Minibinder variants against a Bacillales spore coat protein

Target, a Bacillales spore coat protein or one domain of it: MDCDQSESQCGIDSATLKGILEKSLEVETELLRTYTITSERLHGNEQLKDRLQNFAEGNAKRSRQLIEELEQMKS

Starting minibinder, 92 residues: SIIEEKLREAKRLQKELKKARTKKELREVKEKVLENAFDVVPIYKLKLKPEDIVKFNKKTSKAKDEEKPKIIKEFLEDLIKDYEEAIKRMNQ

Computed backbone of the complex, before any changes:
């Protein structure tokens, strides 16, 4: 664990933090698939379809950010 | 293997795309392409990533109906190329 600051800035060990980020990535990736597929299956509800596609874009962005954080933790 | 099965399916989807004549048929092909890609892309180390699937889905949704077949065709070509390269690496 590479936390060397005050307790208020580092109240979690690195293994626990890594586990949280890994779980978050799994959830974001699952939602990414679900929203993309569901949005394509919607017919006649263009507002919800667009909203689900925007949700999926957010999932993809956060997935990439989580991957980047997890890669930095390997160093 | 799963990726070999999905490669055969992706090639079959190319033929289905050429035969699609209606909006419903085109949407059905697109959905199958999305499902195919989501079954492979997250599991194997490909050039295409899950976010590329999302971008493809949004691009086809926003495109004019006459432009959609070309977008789907190009994504399928990229997908098939990635699958073939991955299978080749696995067999070496």
């Amino acid at each position: 664990m590479d936390c060397d600051q005050s307790e208020s800035q580092c109240g979690i060990d690195s293994a626990t933090l890594k586990g949280i980020l890994e779980k978050s990535l799994e959830v974001e990736t699952e939602l990414l698939r679900t929203y993309t597929i569901t949005s394509e299956r919607l017919h006649g509800n263009e507002q919800l379809k667009d909203r689900l596609q925007n949700f999926a874009e957010g999932n993809a962005k956060r997935s990439r950010q989580l991957i980047e954080e997890l890669e930095q933790m390997k160093s | 293997s799963i990726i070999e099965e999905k490669l055969r399916e992706a090639k079959r989807l190319q033929k289905e795309l050429k035969k699609a004549r209606t909006k419903k048929e085109l949407r059905e092909v697109k959905e199958k392409v999305l499902e195919n890609a989501f079954d492979v892309v997250p599991i194997y180390k490909l050039k295409l990533k899950p976010e590329d699937i999302v971008k493809f889905n949004k691009k086809t949704s926003k495109a004019k109906d006459e432009e959609k077949p070309k977008i789907i065709k190009e994504f399928l070509e990229d997908l098939i190329k990635d699958y073939e390269e991955a299978i080749k690496r696995m067999n070496q």

The site is a largely helical surface of the target. Binder helix 2 lies against target Leu32, Thr36 and Ile37, which are bordered by the charged Arg33, Glu40 and Arg41. Binder helix 3 reaches target Gln53, Ala56, Glu57 and Arg64.

All structures and outcomes here come from computational modelling, so they are plausible but have not been confirmed by measurement. Each round makes one mutation in the binder and compares it with the working design, the best variant so far.

1. Binder Glu31 rests against target Arg41 and forms a salt bridge with it. What does p.Glu31Arg do? Prediction: The charge reversal is computed to be neutral, and the working design stays. Arg31 only grazes target Arg41, and binder Glu35 also loses its bridge to that residue, suggesting that neither pairing contributes much.

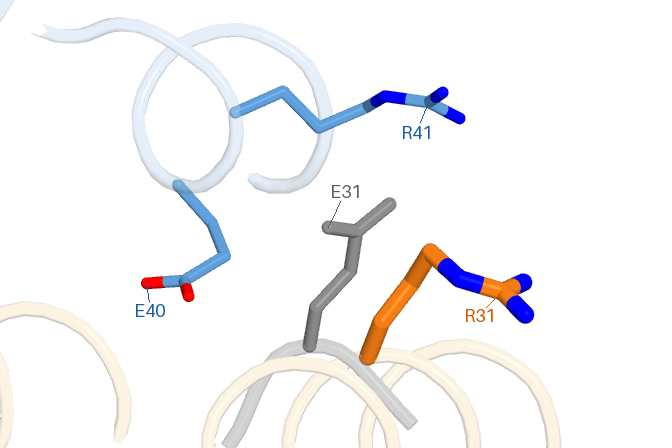
Binder p.Glu31Arg near target Glu40 and Arg41, with the old side chain gray, the new one orange and target residues blue. The close-ups each come from a single predicted structure, whose polar contacts are dashed; only those that persist from model to model count as bonds in the text.

2. What if p.Glu31Ala instead shortens this partner of target Arg41? Prediction: The variant scores level with the working design and is not kept. Ala31 merely brushes target Glu40, so the salt bridge again appears dispensable.

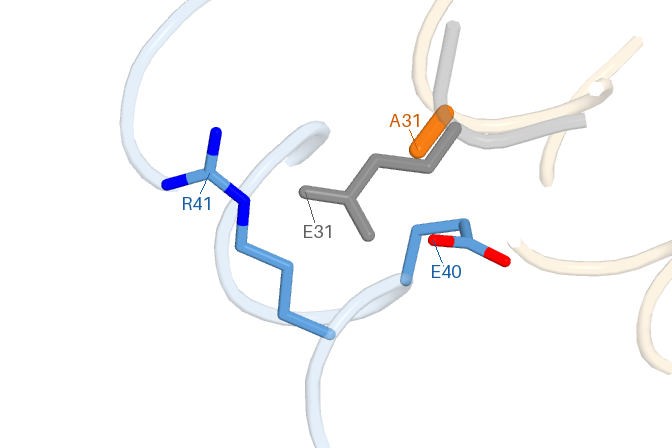
Binder p.Glu31Ala near target Glu40 and Arg41.

3. Binder Glu35 also pairs with target Arg41. How does p.Glu35Tyr fare? Prediction: It is computed to be unfavorable and is dropped. Tyr35 cannot be placed reliably. Round 1 loses the same bridge at no cost, so the bulky ring may be the problem, though no contacts establish this.

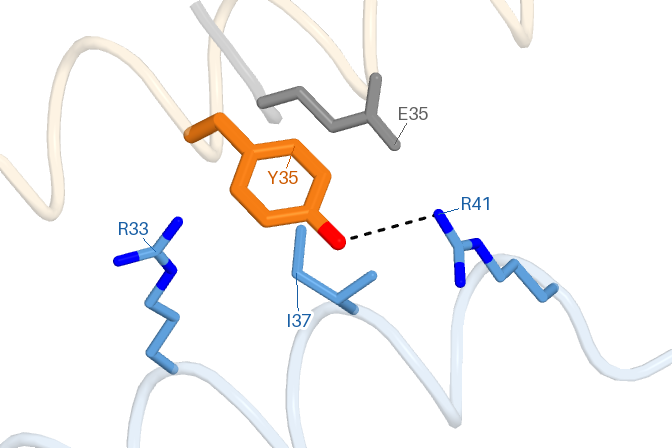
Binder p.Glu35Tyr with target Arg33, Ile37 and Arg41.

4. Binder Phe38 lies against target Leu32, Arg33, Thr36 and Ile37, with a backbone hydrogen bond to Arg33. What follows from p.Phe38Trp? Prediction: The mutation is predicted to destabilize the complex severely, so Phe38 stays. The model gives no dependable arrangement for Trp38, whose double ring is probably too large for this patch.

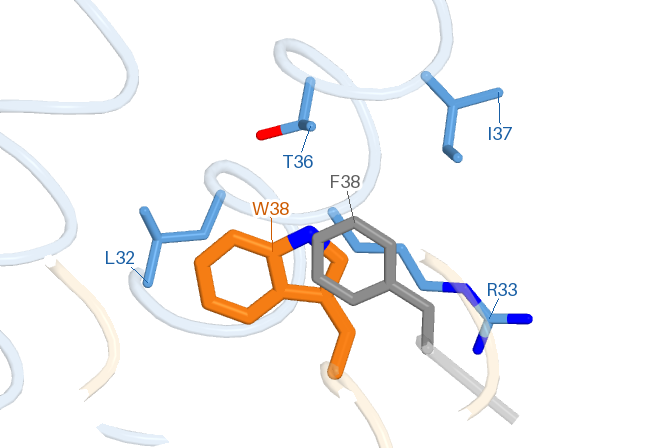
Binder p.Phe38Trp with target Leu32, Arg33, Thr36 and Ile37.

5. On helix 3, binder Asn57 touches target Thr36 and hydrogen-bonds to Ser39. What is the effect of p.Asn57Leu? Prediction: This variant is predicted to bind more tightly and becomes the working design. Leu57 contacts target Thr36, Glu40 and Gln53. Binder Pro50 now meets target Ala60 and Ser63, and binder Glu51 also reaches Ala60, while binder Glu35 and Lys62 lose salt bridges and Val54 leaves target Leu32. A nonpolar side chain may let helix 3 seat better.

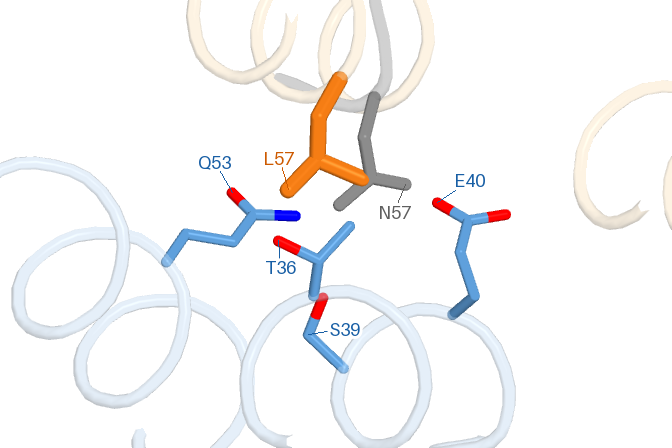
Binder p.Asn57Leu with target Thr36, Ser39, Glu40 and Gln53.

6. Binder Arg27, on helix 2, now only skims target His43. Does p.Arg27Lys matter? Prediction: It is predicted to be tolerated, without gain, and Arg27 remains. Lys27 lies against target Glu40 and hydrogen-bonds to its backbone, while binder Glu35 meets target Arg33. The two flexible, positive side chains seem interchangeable here.

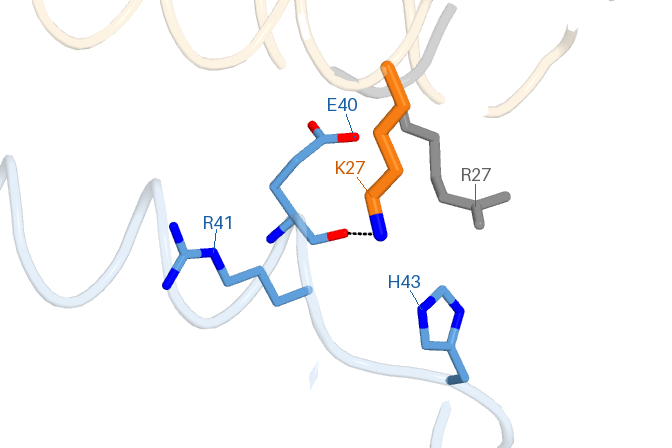
Binder p.Arg27Lys near target Glu40, Arg41 and His43.

7. Binder Glu31 currently touches target Ile37 and pairs with Arg41. How does p.Glu31Val compare? Prediction: The two designs score about equally, so Glu31 stays. Val31 contacts target Glu40 as binder Leu34 loses that contact, possibly an even trade at an undemanding position.

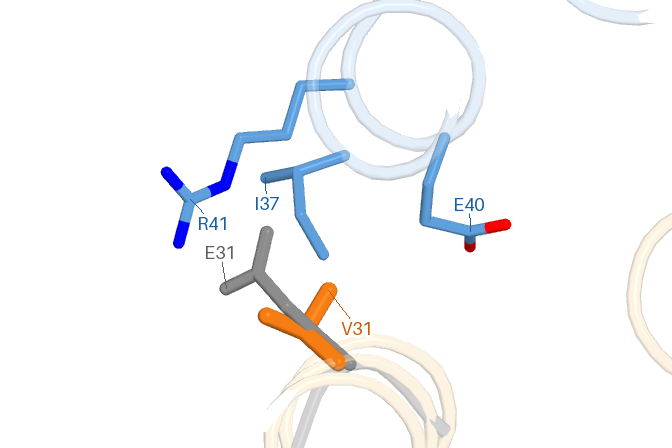
Binder p.Glu31Val with target Ile37, Glu40 and Arg41.

8. On helix 3, binder Glu51 sits against target Ala60, Lys61 and Arg64, forming a salt bridge with Arg64. What happens with p.Glu51Lys? Prediction: The variant scores far below the working design and is discarded. Lys51 has no reliable modelled position. Repulsion from target Lys61 and Arg64 is a likely cause.

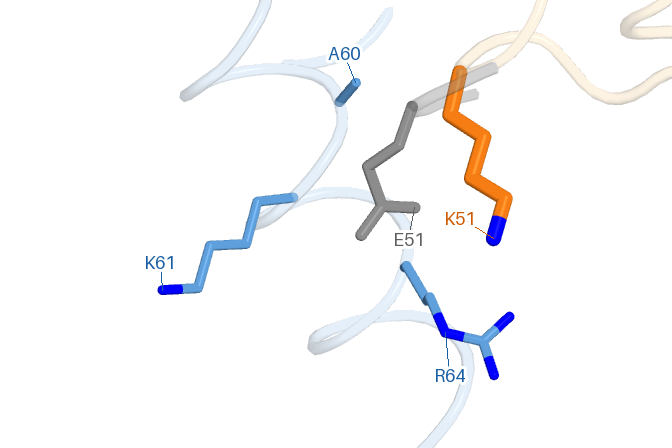
Binder p.Glu51Lys with target Ala60, Lys61 and Arg64.

9. Binder Tyr44, in a loop, makes no consistent contact with the target. What does p.Tyr44Arg do? Prediction: It is predicted to be advantageous and is carried forward. Arg44 lies against target Glu71 in a salt bridge, while binder Pro42 leaves target Thr29. The gain could reflect either the new pairing or the removal of tyrosine from the loop.

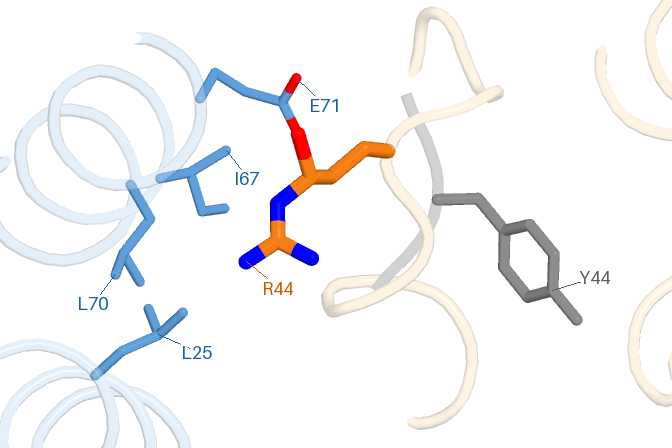
Binder p.Tyr44Arg near target Leu25, Ile67, Leu70 and Glu71.

10. Binder Glu51 still touches target Ala60 and Lys61 and bridges to Arg64. How does p.Glu51Tyr fare? Prediction: The variant is predicted to bind more weakly, and Glu51 is retained. Tyr51 keeps contact with target Ala60 and Lys61 and hydrogen-bonds to Glu57, but the bridge is gone, and binder Arg44, Pro50 and Val54 lose some packing. Together with round 8, this suggests a need for negative charge.

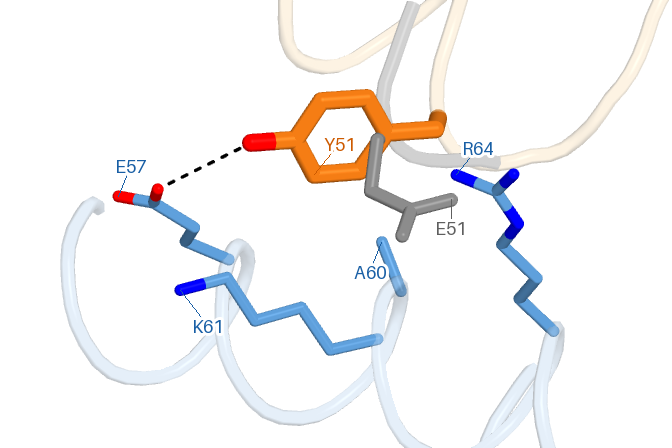
Binder p.Glu51Tyr with target Glu57, Ala60, Lys61 and Arg64.

11. Binder Arg27 rests on target His43. What comes of p.Arg27Phe? Prediction: The mutation is predicted to be damaging and is dropped. Phe27 meets target Glu40 instead, binder Glu31 and Glu35 lose packing, and binder Ser61 loses its hydrogen bond to target Gln53. A wholly nonpolar ring may suit this polar region poorly.

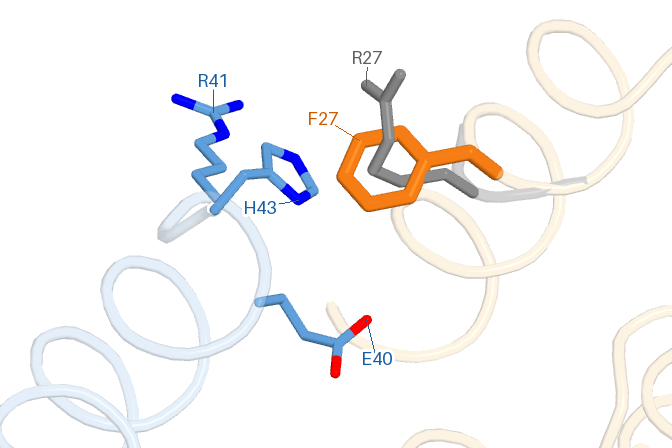
Binder p.Arg27Phe near target Glu40, Arg41 and His43.

12. Binder Phe38 now contacts target Leu32, Arg33 and Thr36. What is the effect of p.Phe38Leu? Prediction: It is computed to be strongly favorable and joins the working design. Leu38 keeps those contacts and adds target Ile37. Binder Glu31 replaces Leu34 against that isoleucine, and binder Leu57 leaves target Glu40. Given the tryptophan result, a smaller side chain probably fits more easily.

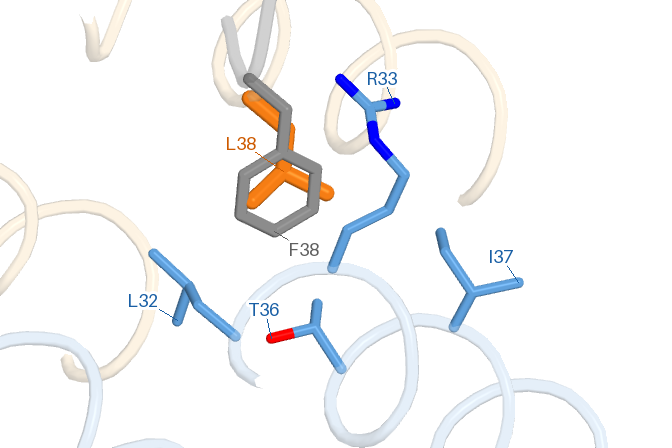
Binder p.Phe38Leu with target Leu32, Arg33, Thr36 and Ile37.

13. Binder Arg44 touches target Ile67 and bridges to Glu71, close to the positive Lys74. Does p.Arg44Glu matter? Prediction: The reversal is computed to be neutral, and Arg44 stays. Glu44 has no lasting target contact. The gain in round 9 may therefore owe more to replacing tyrosine with a charged residue than to the bridge itself.

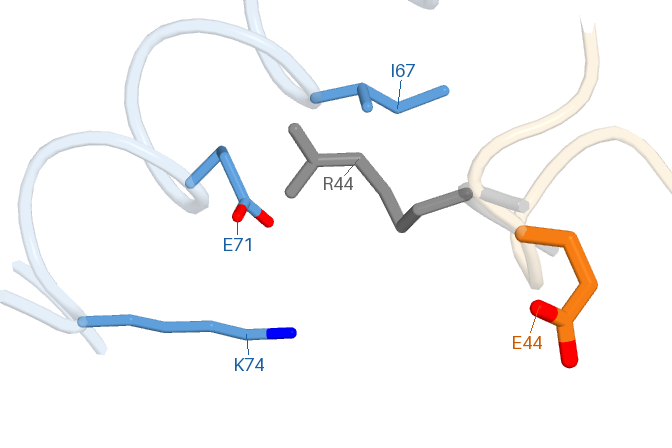
Binder p.Arg44Glu near target Ile67, Glu71 and Lys74.

14. Binder Leu57 lies against target Thr36 and Gln53. What about p.Leu57Val? Prediction: It scores on a par with the working design, which keeps Leu57. Val57 touches only target Gln53. Binder Leu34 regains target Ile37, while binder Glu31 and Leu38 lose some packing. Nonpolar character seems to count for more than reach.

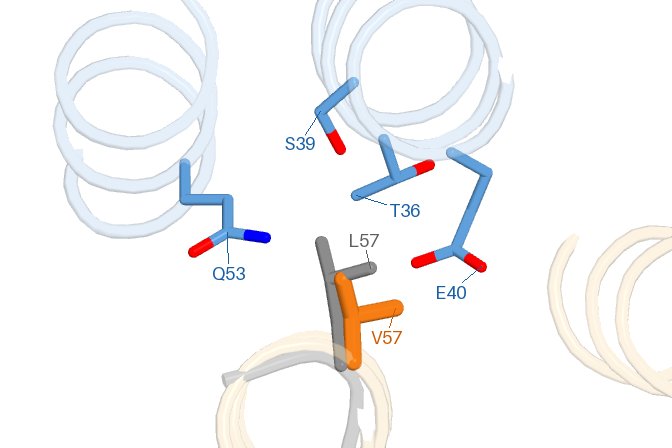
Binder p.Leu57Val with target Thr36, Ser39, Glu40 and Gln53.

15. Binder Arg27 still contacts target His43. How does p.Arg27His compare? Prediction: It is predicted to be tolerated but brings no advantage and is not adopted. Like lysine, His27 touches target Glu40 and hydrogen-bonds to its backbone. Phenylalanine's side chain cannot make such a bond, which suggests that polarity matters more than shape.

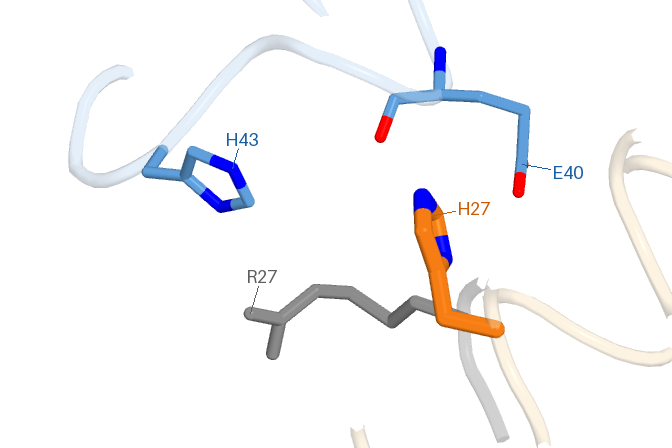
Binder p.Arg27His near target Glu40 and His43.

16. Binder Leu38 sits among target Leu32, Arg33, Thr36 and Ile37. What does p.Leu38Asp do? Prediction: The mutation is computed to be roughly neutral, and Leu38 remains. Asp38 touches target Arg33 and hydrogen-bonds to Thr36. Binder Val41 and Pro42 gain packing around target Thr29, while binder Leu34 and Arg44 lose some. Aspartate and leucine are similar in size, so avoiding bulk may matter more here than being nonpolar.

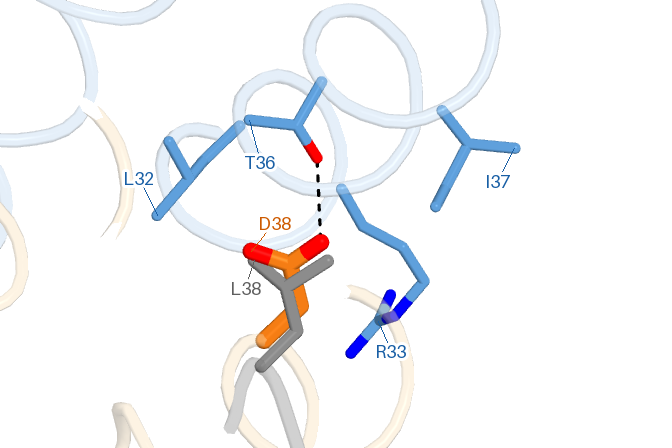
Binder p.Leu38Asp with target Leu32, Arg33, Thr36 and Ile37.

The best design overall combines p.Asn57Leu, p.Tyr44Arg and p.Phe38Leu. It scores far above the starting design, and its interface is modelled with confidence.

Final minibinder: SIIEEKLREAKRLQKELKKARTKKELREVKEKVLENALDVVPIRKLKLKPEDIVKFLKKTSKAKDEEKPKIIKEFLEDLIKDYEEAIKRMNQ

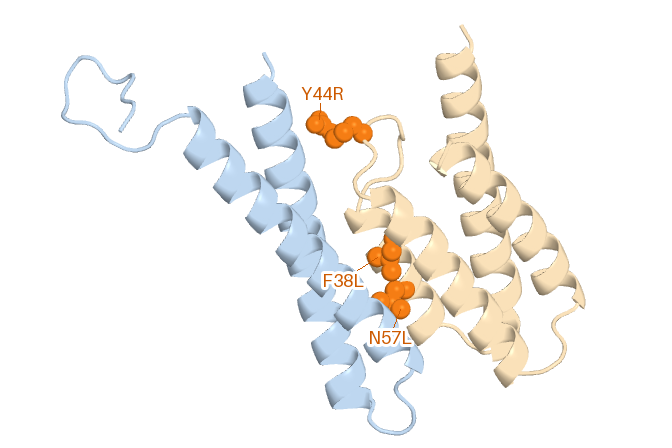
The final complex, with the target pale blue, the binder pale orange and side chains that differ from the start as orange spheres.

The predictions favor a binder whose interface rests on positions 38, 51 and 57. Position 38 does best with a modest side chain, leucine or aspartate, against target Arg33 and Thr36. Position 51 favors glutamate beside target Lys61 and Arg64, and position 57 favors leucine or valine near target Gln53. Binder Lys30, Asp39 and Lys58 add salt bridges to target Glu40, Arg33 and Glu57 respectively, though their importance is untested.

Elsewhere in the binder, the predictions prefer arginine or glutamate to tyrosine at 44, favor a hydrogen-bonding side chain at 27, and accept every residue tried at 31. They argue against phenylalanine at 27 and tyrosine at 35 or 51, and most strongly against large aromatic rings at 38 and lysine at 51.